User: Which surface does this minibinder cover? The target is the sulfur carrier subunit of molybdopterin synthase from an unclassified member of the Euryarchaeota.

Target: MNDAGGVKITLLAFGPLAETLNWKRNELTVPHSTKIDAVLRILEIDEWKSQGLLVAINGLRCGFEAELGQGDELALLPPVSGG

Starting binder: MKISPEEFLRKLRKYEEELGFKAVYEDGYIKVYRKGELIAQAAAAYLNEDRLEYIIYFVRVIASQ

Model: It covers a largely hydrophobic patch, including the target's Leu12, Phe14, Leu54 and Leu77, and the tail running from Pro78 to Gly83. The binder's second helix lies across the patch, while its third strand pairs with the tail. All structures and outcomes here are computed predictions, and real binding may differ.

User: What does isoleucine in place of Ala42, on the binder's third strand, do?

Model: Predicted binding is unchanged. Alanine grazes the target's Gly82, while isoleucine rests against Val80. The added contact brings no clear benefit, so the starting design remains the current lead.

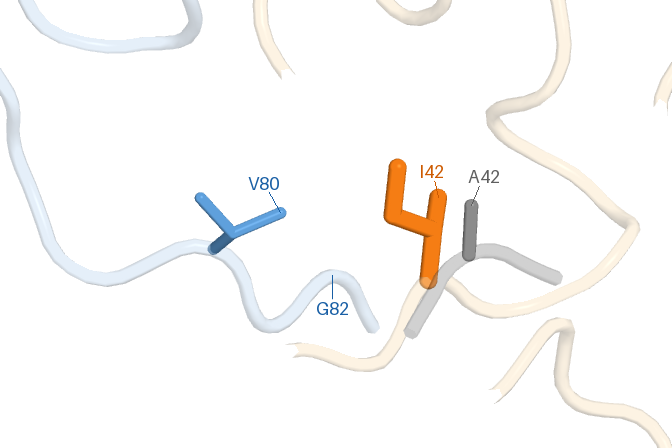
Isoleucine in place of Ala42 near the target's Val80 and Gly82, with the old side chain gray, the new one orange and target residues blue. In every panel, a dashed line is a polar contact in that particular model; only those that persist from model to model count as bonds in the text.

User: And arginine in place of Glu53, on the second helix?

Model: Predicted affinity falls, and the mutation is dropped. Glu53 has no consistent contact with the target, yet the arginine variant has no reliable bound pose. A positive charge near the target's Lys24 may be unfavorable, though the contacts don't establish that.

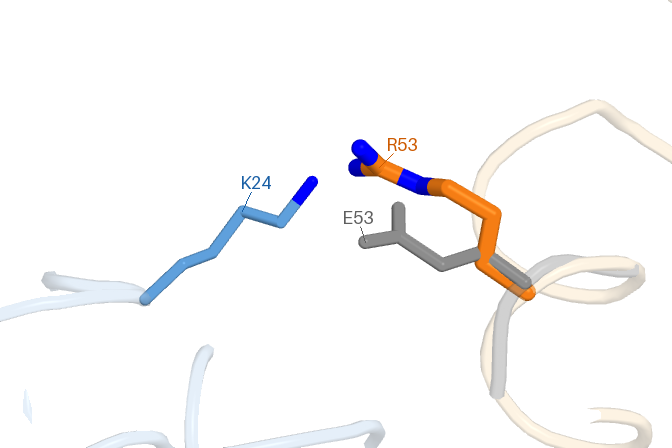
Arginine in place of Glu53, overlaid on the lead's pose, with the target's Lys24.

User: What about tyrosine in place of Phe58, on the same helix?

Model: Predicted affinity rises sharply, making this the current lead. Phenylalanine lies against the target's Leu54 and Val80; tyrosine keeps both and adds Leu77 and Pro79. The binder's Ser64 also gains contact with the target's Leu60. No hydrogen bond appears for the new hydroxyl, so the gain probably comes from a snugger fit.

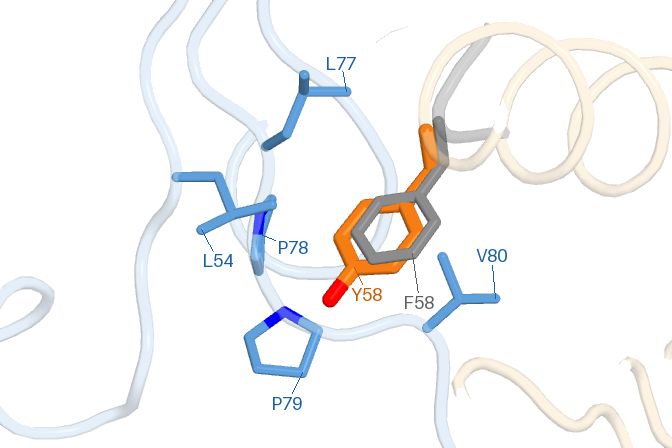
Tyrosine in place of Phe58, with the target's Leu54, Leu77, Pro79 and Val80.

User: How does methionine in place of that Tyr58 fare?

Model: Predicted binding is greatly reduced, and no dependable pose emerges. Methionine is hydrophobic, but its flexible chain presumably cannot replace a broad ring spanning the target's Leu54, Leu77, Pro79 and Val80. Tyrosine stays.

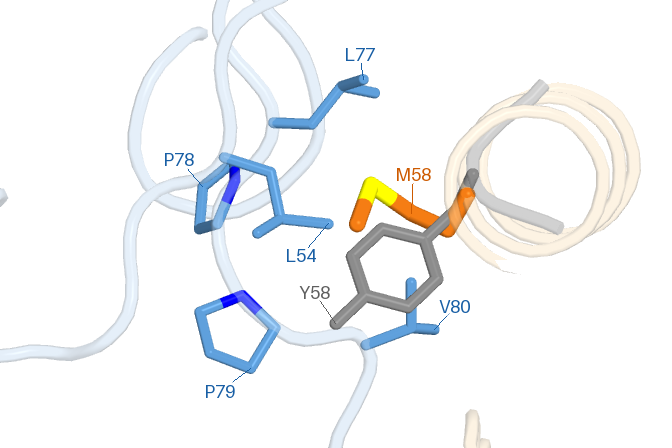
Methionine in place of Tyr58, overlaid on the lead's pose, with the target's Leu54, Leu77, Pro79 and Val80.

User: What happens with phenylalanine in place of Tyr54, one helical turn back?

Model: Predicted affinity falls steeply, so the lead keeps Tyr54. This tyrosine nestles among the target's Phe14, Gly15, Leu77, Pro78 and Val80, and hydrogen bonds to the backbone of Pro78 and Pro79. Phenylalanine lacks only the hydroxyl, yet the variant cannot be placed with confidence, suggesting that those bonds anchor the binder.

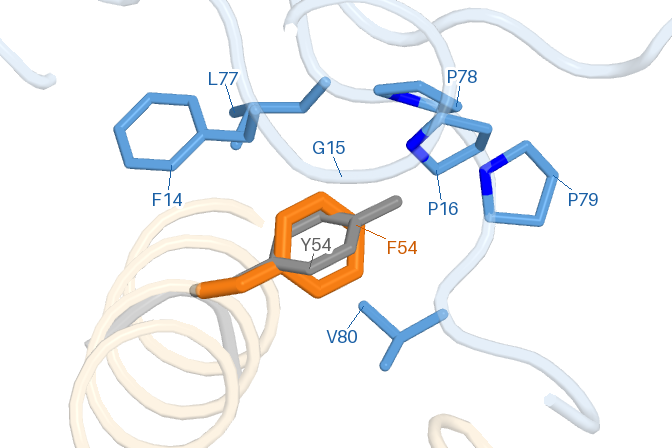
Phenylalanine in place of Tyr54, overlaid on the lead's pose, with the target's Phe14, Pro78, Pro79 and Val80.

User: And methionine in place of Arg51, earlier in that helix?

Model: Predicted binding is improved, and this becomes the current lead. Arginine only brushes the target's Val80 and Ser81, and methionine only Val80, so the contacts don't explain the gain. An uncharged side chain may simply sit more comfortably beside the valine.

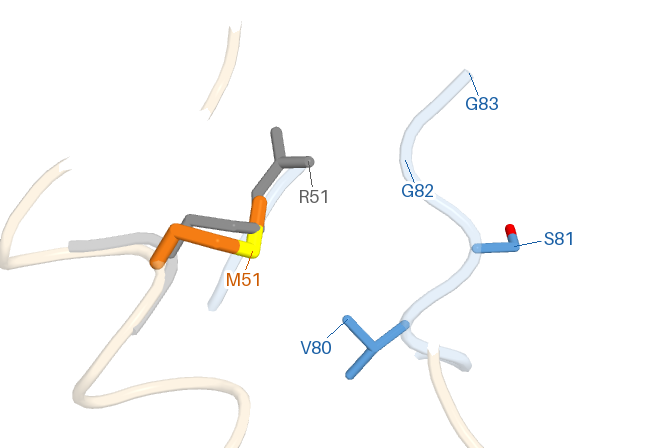
Methionine in place of Arg51, with the target's Val80 and Ser81.

User: What does methionine in place of Tyr29, on the second strand, change?

Model: Predicted affinity holds steady, and the lead stays as it is. Tyrosine rests on the target's Gly83, whereas methionine just skims Gly82 and Gly83. The ring's contact with the tail's tip seems to contribute little.

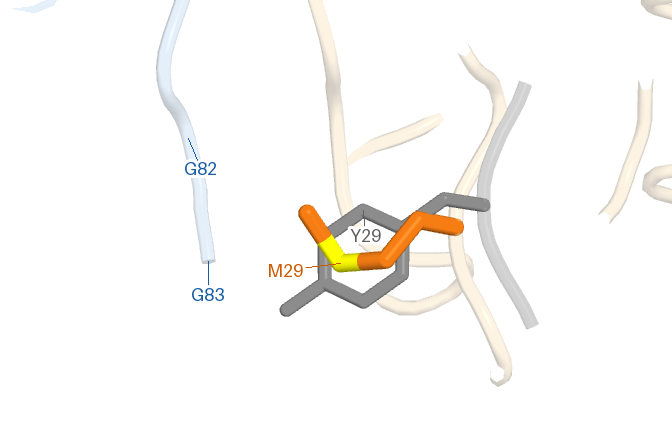
Methionine in place of Tyr29, with the target's Gly82 and Gly83.

User: How about asparagine in place of Ser64, at the end of the second helix?

Model: This step leaves predicted binding unchanged. Serine touches the target's Leu60 and hydrogen bonds to the backbone of Arg61. Asparagine only grazes Gly59 and Leu60, while the binder's Val61 gains contact with the target's Leu54. The loss and gain may offset each other, and Ser64 is retained.

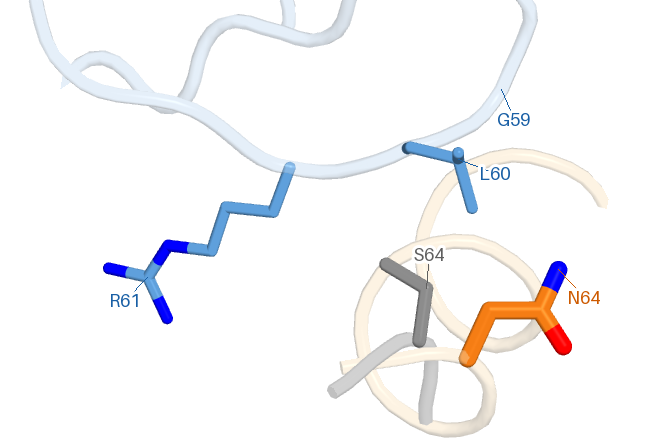
Asparagine in place of Ser64, with the target's Gly59, Leu60 and Arg61.

User: What comes of leucine in place of Tyr58?

Model: Predicted affinity falls a long way, and the mutation is discarded. Leucine still meets the target's Val80 but loses Leu54, Leu77 and Pro79. It appears too short to bridge the surface that tyrosine covers.

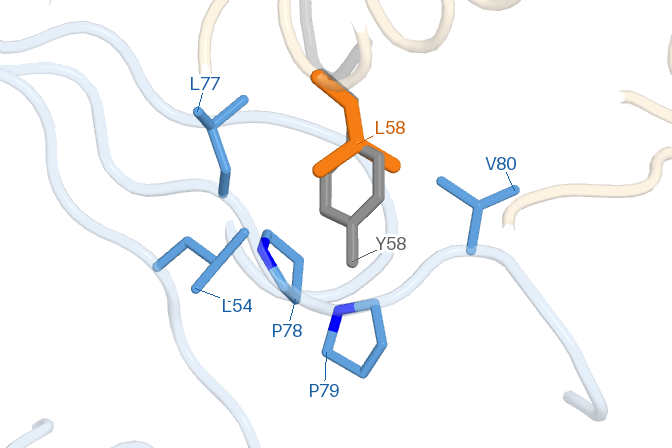
Leucine in place of Tyr58, with the target's Leu54, Leu77, Pro79 and Val80.

User: And valine in place of Tyr58?

Model: Predicted binding is again much reduced, this time without a credible pose. Valine is smaller still and less suited to a helix, and would likely leave a gap between the target's Leu54 and its tail. The lead keeps tyrosine.

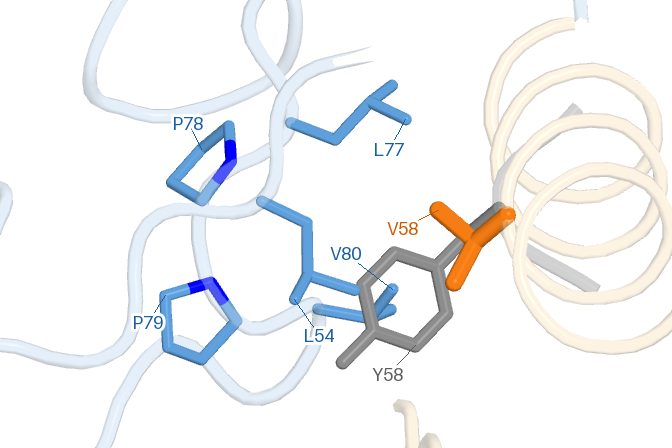
Valine in place of Tyr58, overlaid on the lead's pose, with the target's Leu54, Leu77, Pro79 and Val80.

User: What about threonine in place of Tyr46, in the loop before the second helix?

Model: Predicted affinity rises, and the variant takes over as the current lead. Tyrosine presses against the target's Gly82, while threonine makes only glancing contact with Gly82 and Gly83. Added packing therefore isn't the explanation; removing the ring may give the tail more room or suit the binder's own loop.

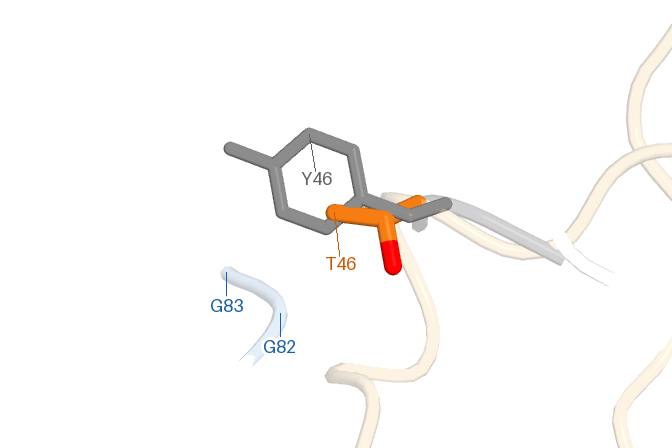
Threonine in place of Tyr46, with the target's Gly82 and Gly83.

User: What follows from leucine in place of Ile55, on the second helix?

Model: Predicted binding is reduced, so Ile55 stays. Both side chains contact the target's Val80, but with leucine the binder's Tyr58 loses the target's Leu77. A new backbone hydrogen bond from the binder's Gln41 to the target's Ser81 does not compensate. The different branching may shift how the helix sits.

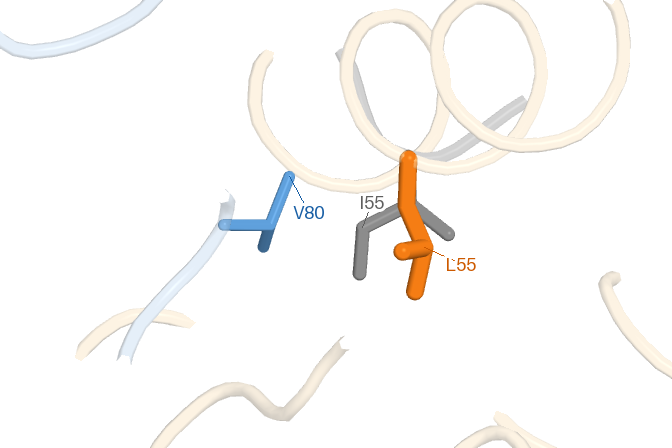
Leucine in place of Ile55, with the target's Val80.

User: And lysine in place of Tyr54?

Model: The result is a large fall in predicted affinity, with no trustworthy pose, and the lead is kept. Tyrosine's ring, now also touching the target's Pro16, fills a mostly nonpolar site. Lysine would bring a charge there and probably cannot reproduce the bonds to the backbone of Pro78 and Pro79.

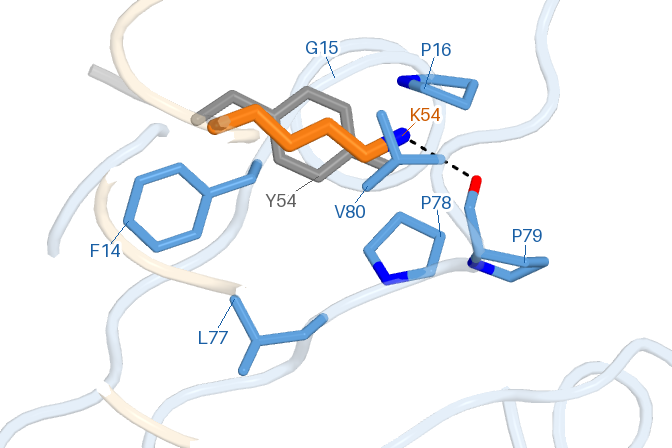
Lysine in place of Tyr54, overlaid on the lead's pose, with the target's Phe14, Pro16, Pro78 and Pro79.

User: How does lysine in place of Ala40, on the third strand, turn out?

Model: Predicted binding is severely reduced, and alanine stays. It fits against the target's Val80, whereas lysine hardly contacts Pro79 and Val80. The binder's Gln41 loses its backbone hydrogen bonds to the target's Val80 and Gly82, and Tyr54 loses its bond to Pro79. The long, charged side chain seems to pry the tail off the strand.

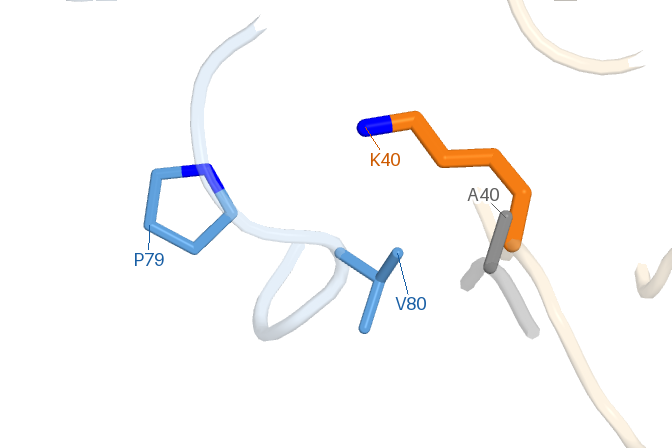
Lysine in place of Ala40, with the target's Pro79 and Val80.

User: What about arginine in place of Tyr58?

Model: Predicted affinity falls heavily, and the binding pose becomes uncertain. Arginine has length and a flat end, but its charge is likely a poor match for the target's nonpolar Leu54, Leu77, Pro79 and Val80. The mutation is not carried forward.

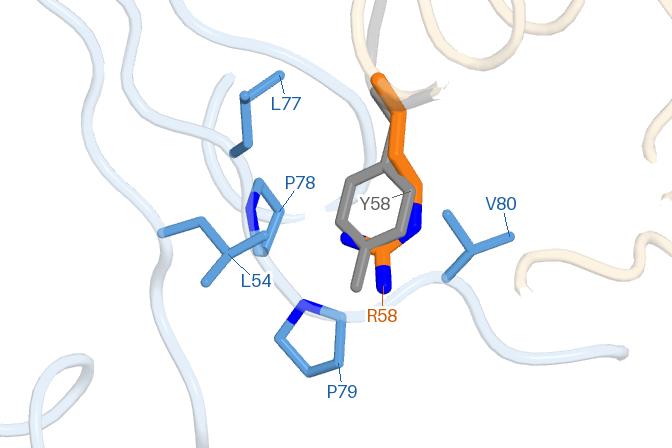
Arginine in place of Tyr58, overlaid on the lead's pose, with the target's Leu54, Leu77, Pro79 and Val80.

User: And glutamine in place of Ala43, on the third strand?

Model: Predicted binding stays about level, so the lead keeps alanine. Ala43 skims the target's Gly82 and Gly83, and glutamine settles against Gly83. Glycine has no side chain to pack against, which may be why closer contact earns nothing.

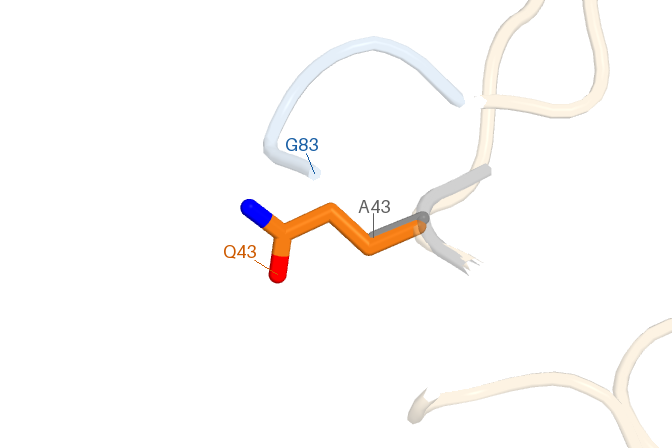
Glutamine in place of Ala43, with the target's Gly83.

User: What does glutamate in place of Thr46 do?

Model: Predicted affinity is essentially unchanged, and threonine stays. Threonine brushes the target's Gly82 and Gly83, and glutamate only Gly82. Their similar showing suggests that the earlier gain came from removing tyrosine rather than from anything particular to threonine.

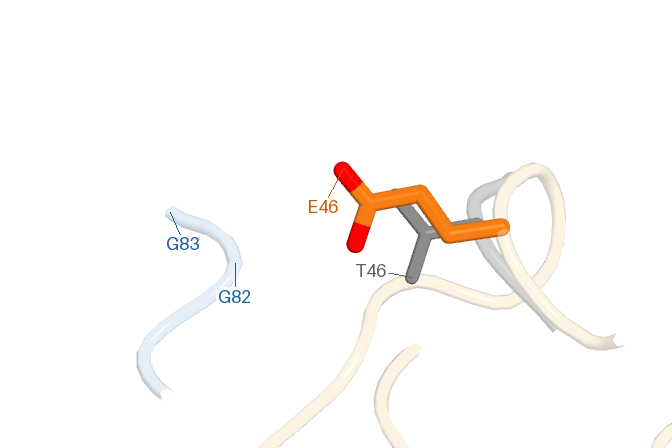
Glutamate in place of Thr46, with the target's Gly82 and Gly83.

User: Which design comes out best overall?

Model: The one with tyrosine in place of Phe58, methionine in place of Arg51 and threonine in place of Tyr46. Its predicted binding is greatly improved over the start, and its interface is modelled with confidence.

Final binder: MKISPEEFLRKLRKYEEELGFKAVYEDGYIKVYRKGELIAQAAAATLNEDMLEYIIYYVRVIASQ

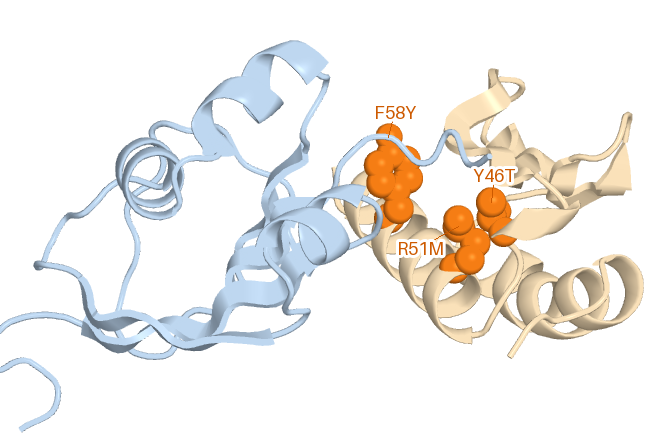
The whole final complex, with the target pale blue, the binder pale orange and side chains that differ from the start as orange spheres.

User: So what does this target want from a binder?

Model: The predictions favor tyrosines at binder positions 54 and 58. The first packs between the target's Phe14 and tail and hydrogen bonds to the backbone of Pro78 and Pro79; the second spans the target's Leu54, Leu77, Pro79 and Val80. Phenylalanine does less well at both, and the nonaromatic replacements tried do poorly.

Around the target's Val80, they favor a small residue at binder position 40, isoleucine over leucine at 55 and methionine over arginine at 51, with Gln41 paired to the tail's backbone. The binder's Tyr57 and Val61 cover more of the hydrophobic patch, and its Asp50 forms a salt bridge with the target's Lys24, though none of these three is varied.

Binder positions 29, 42, 43 and 64 tolerate the changes tried, and at 46 threonine or glutamate is preferred to tyrosine. The predictions argue against positive charge at 40, 53, 54 or 58, and against anything that pulls the target's tail away from the binder's strand.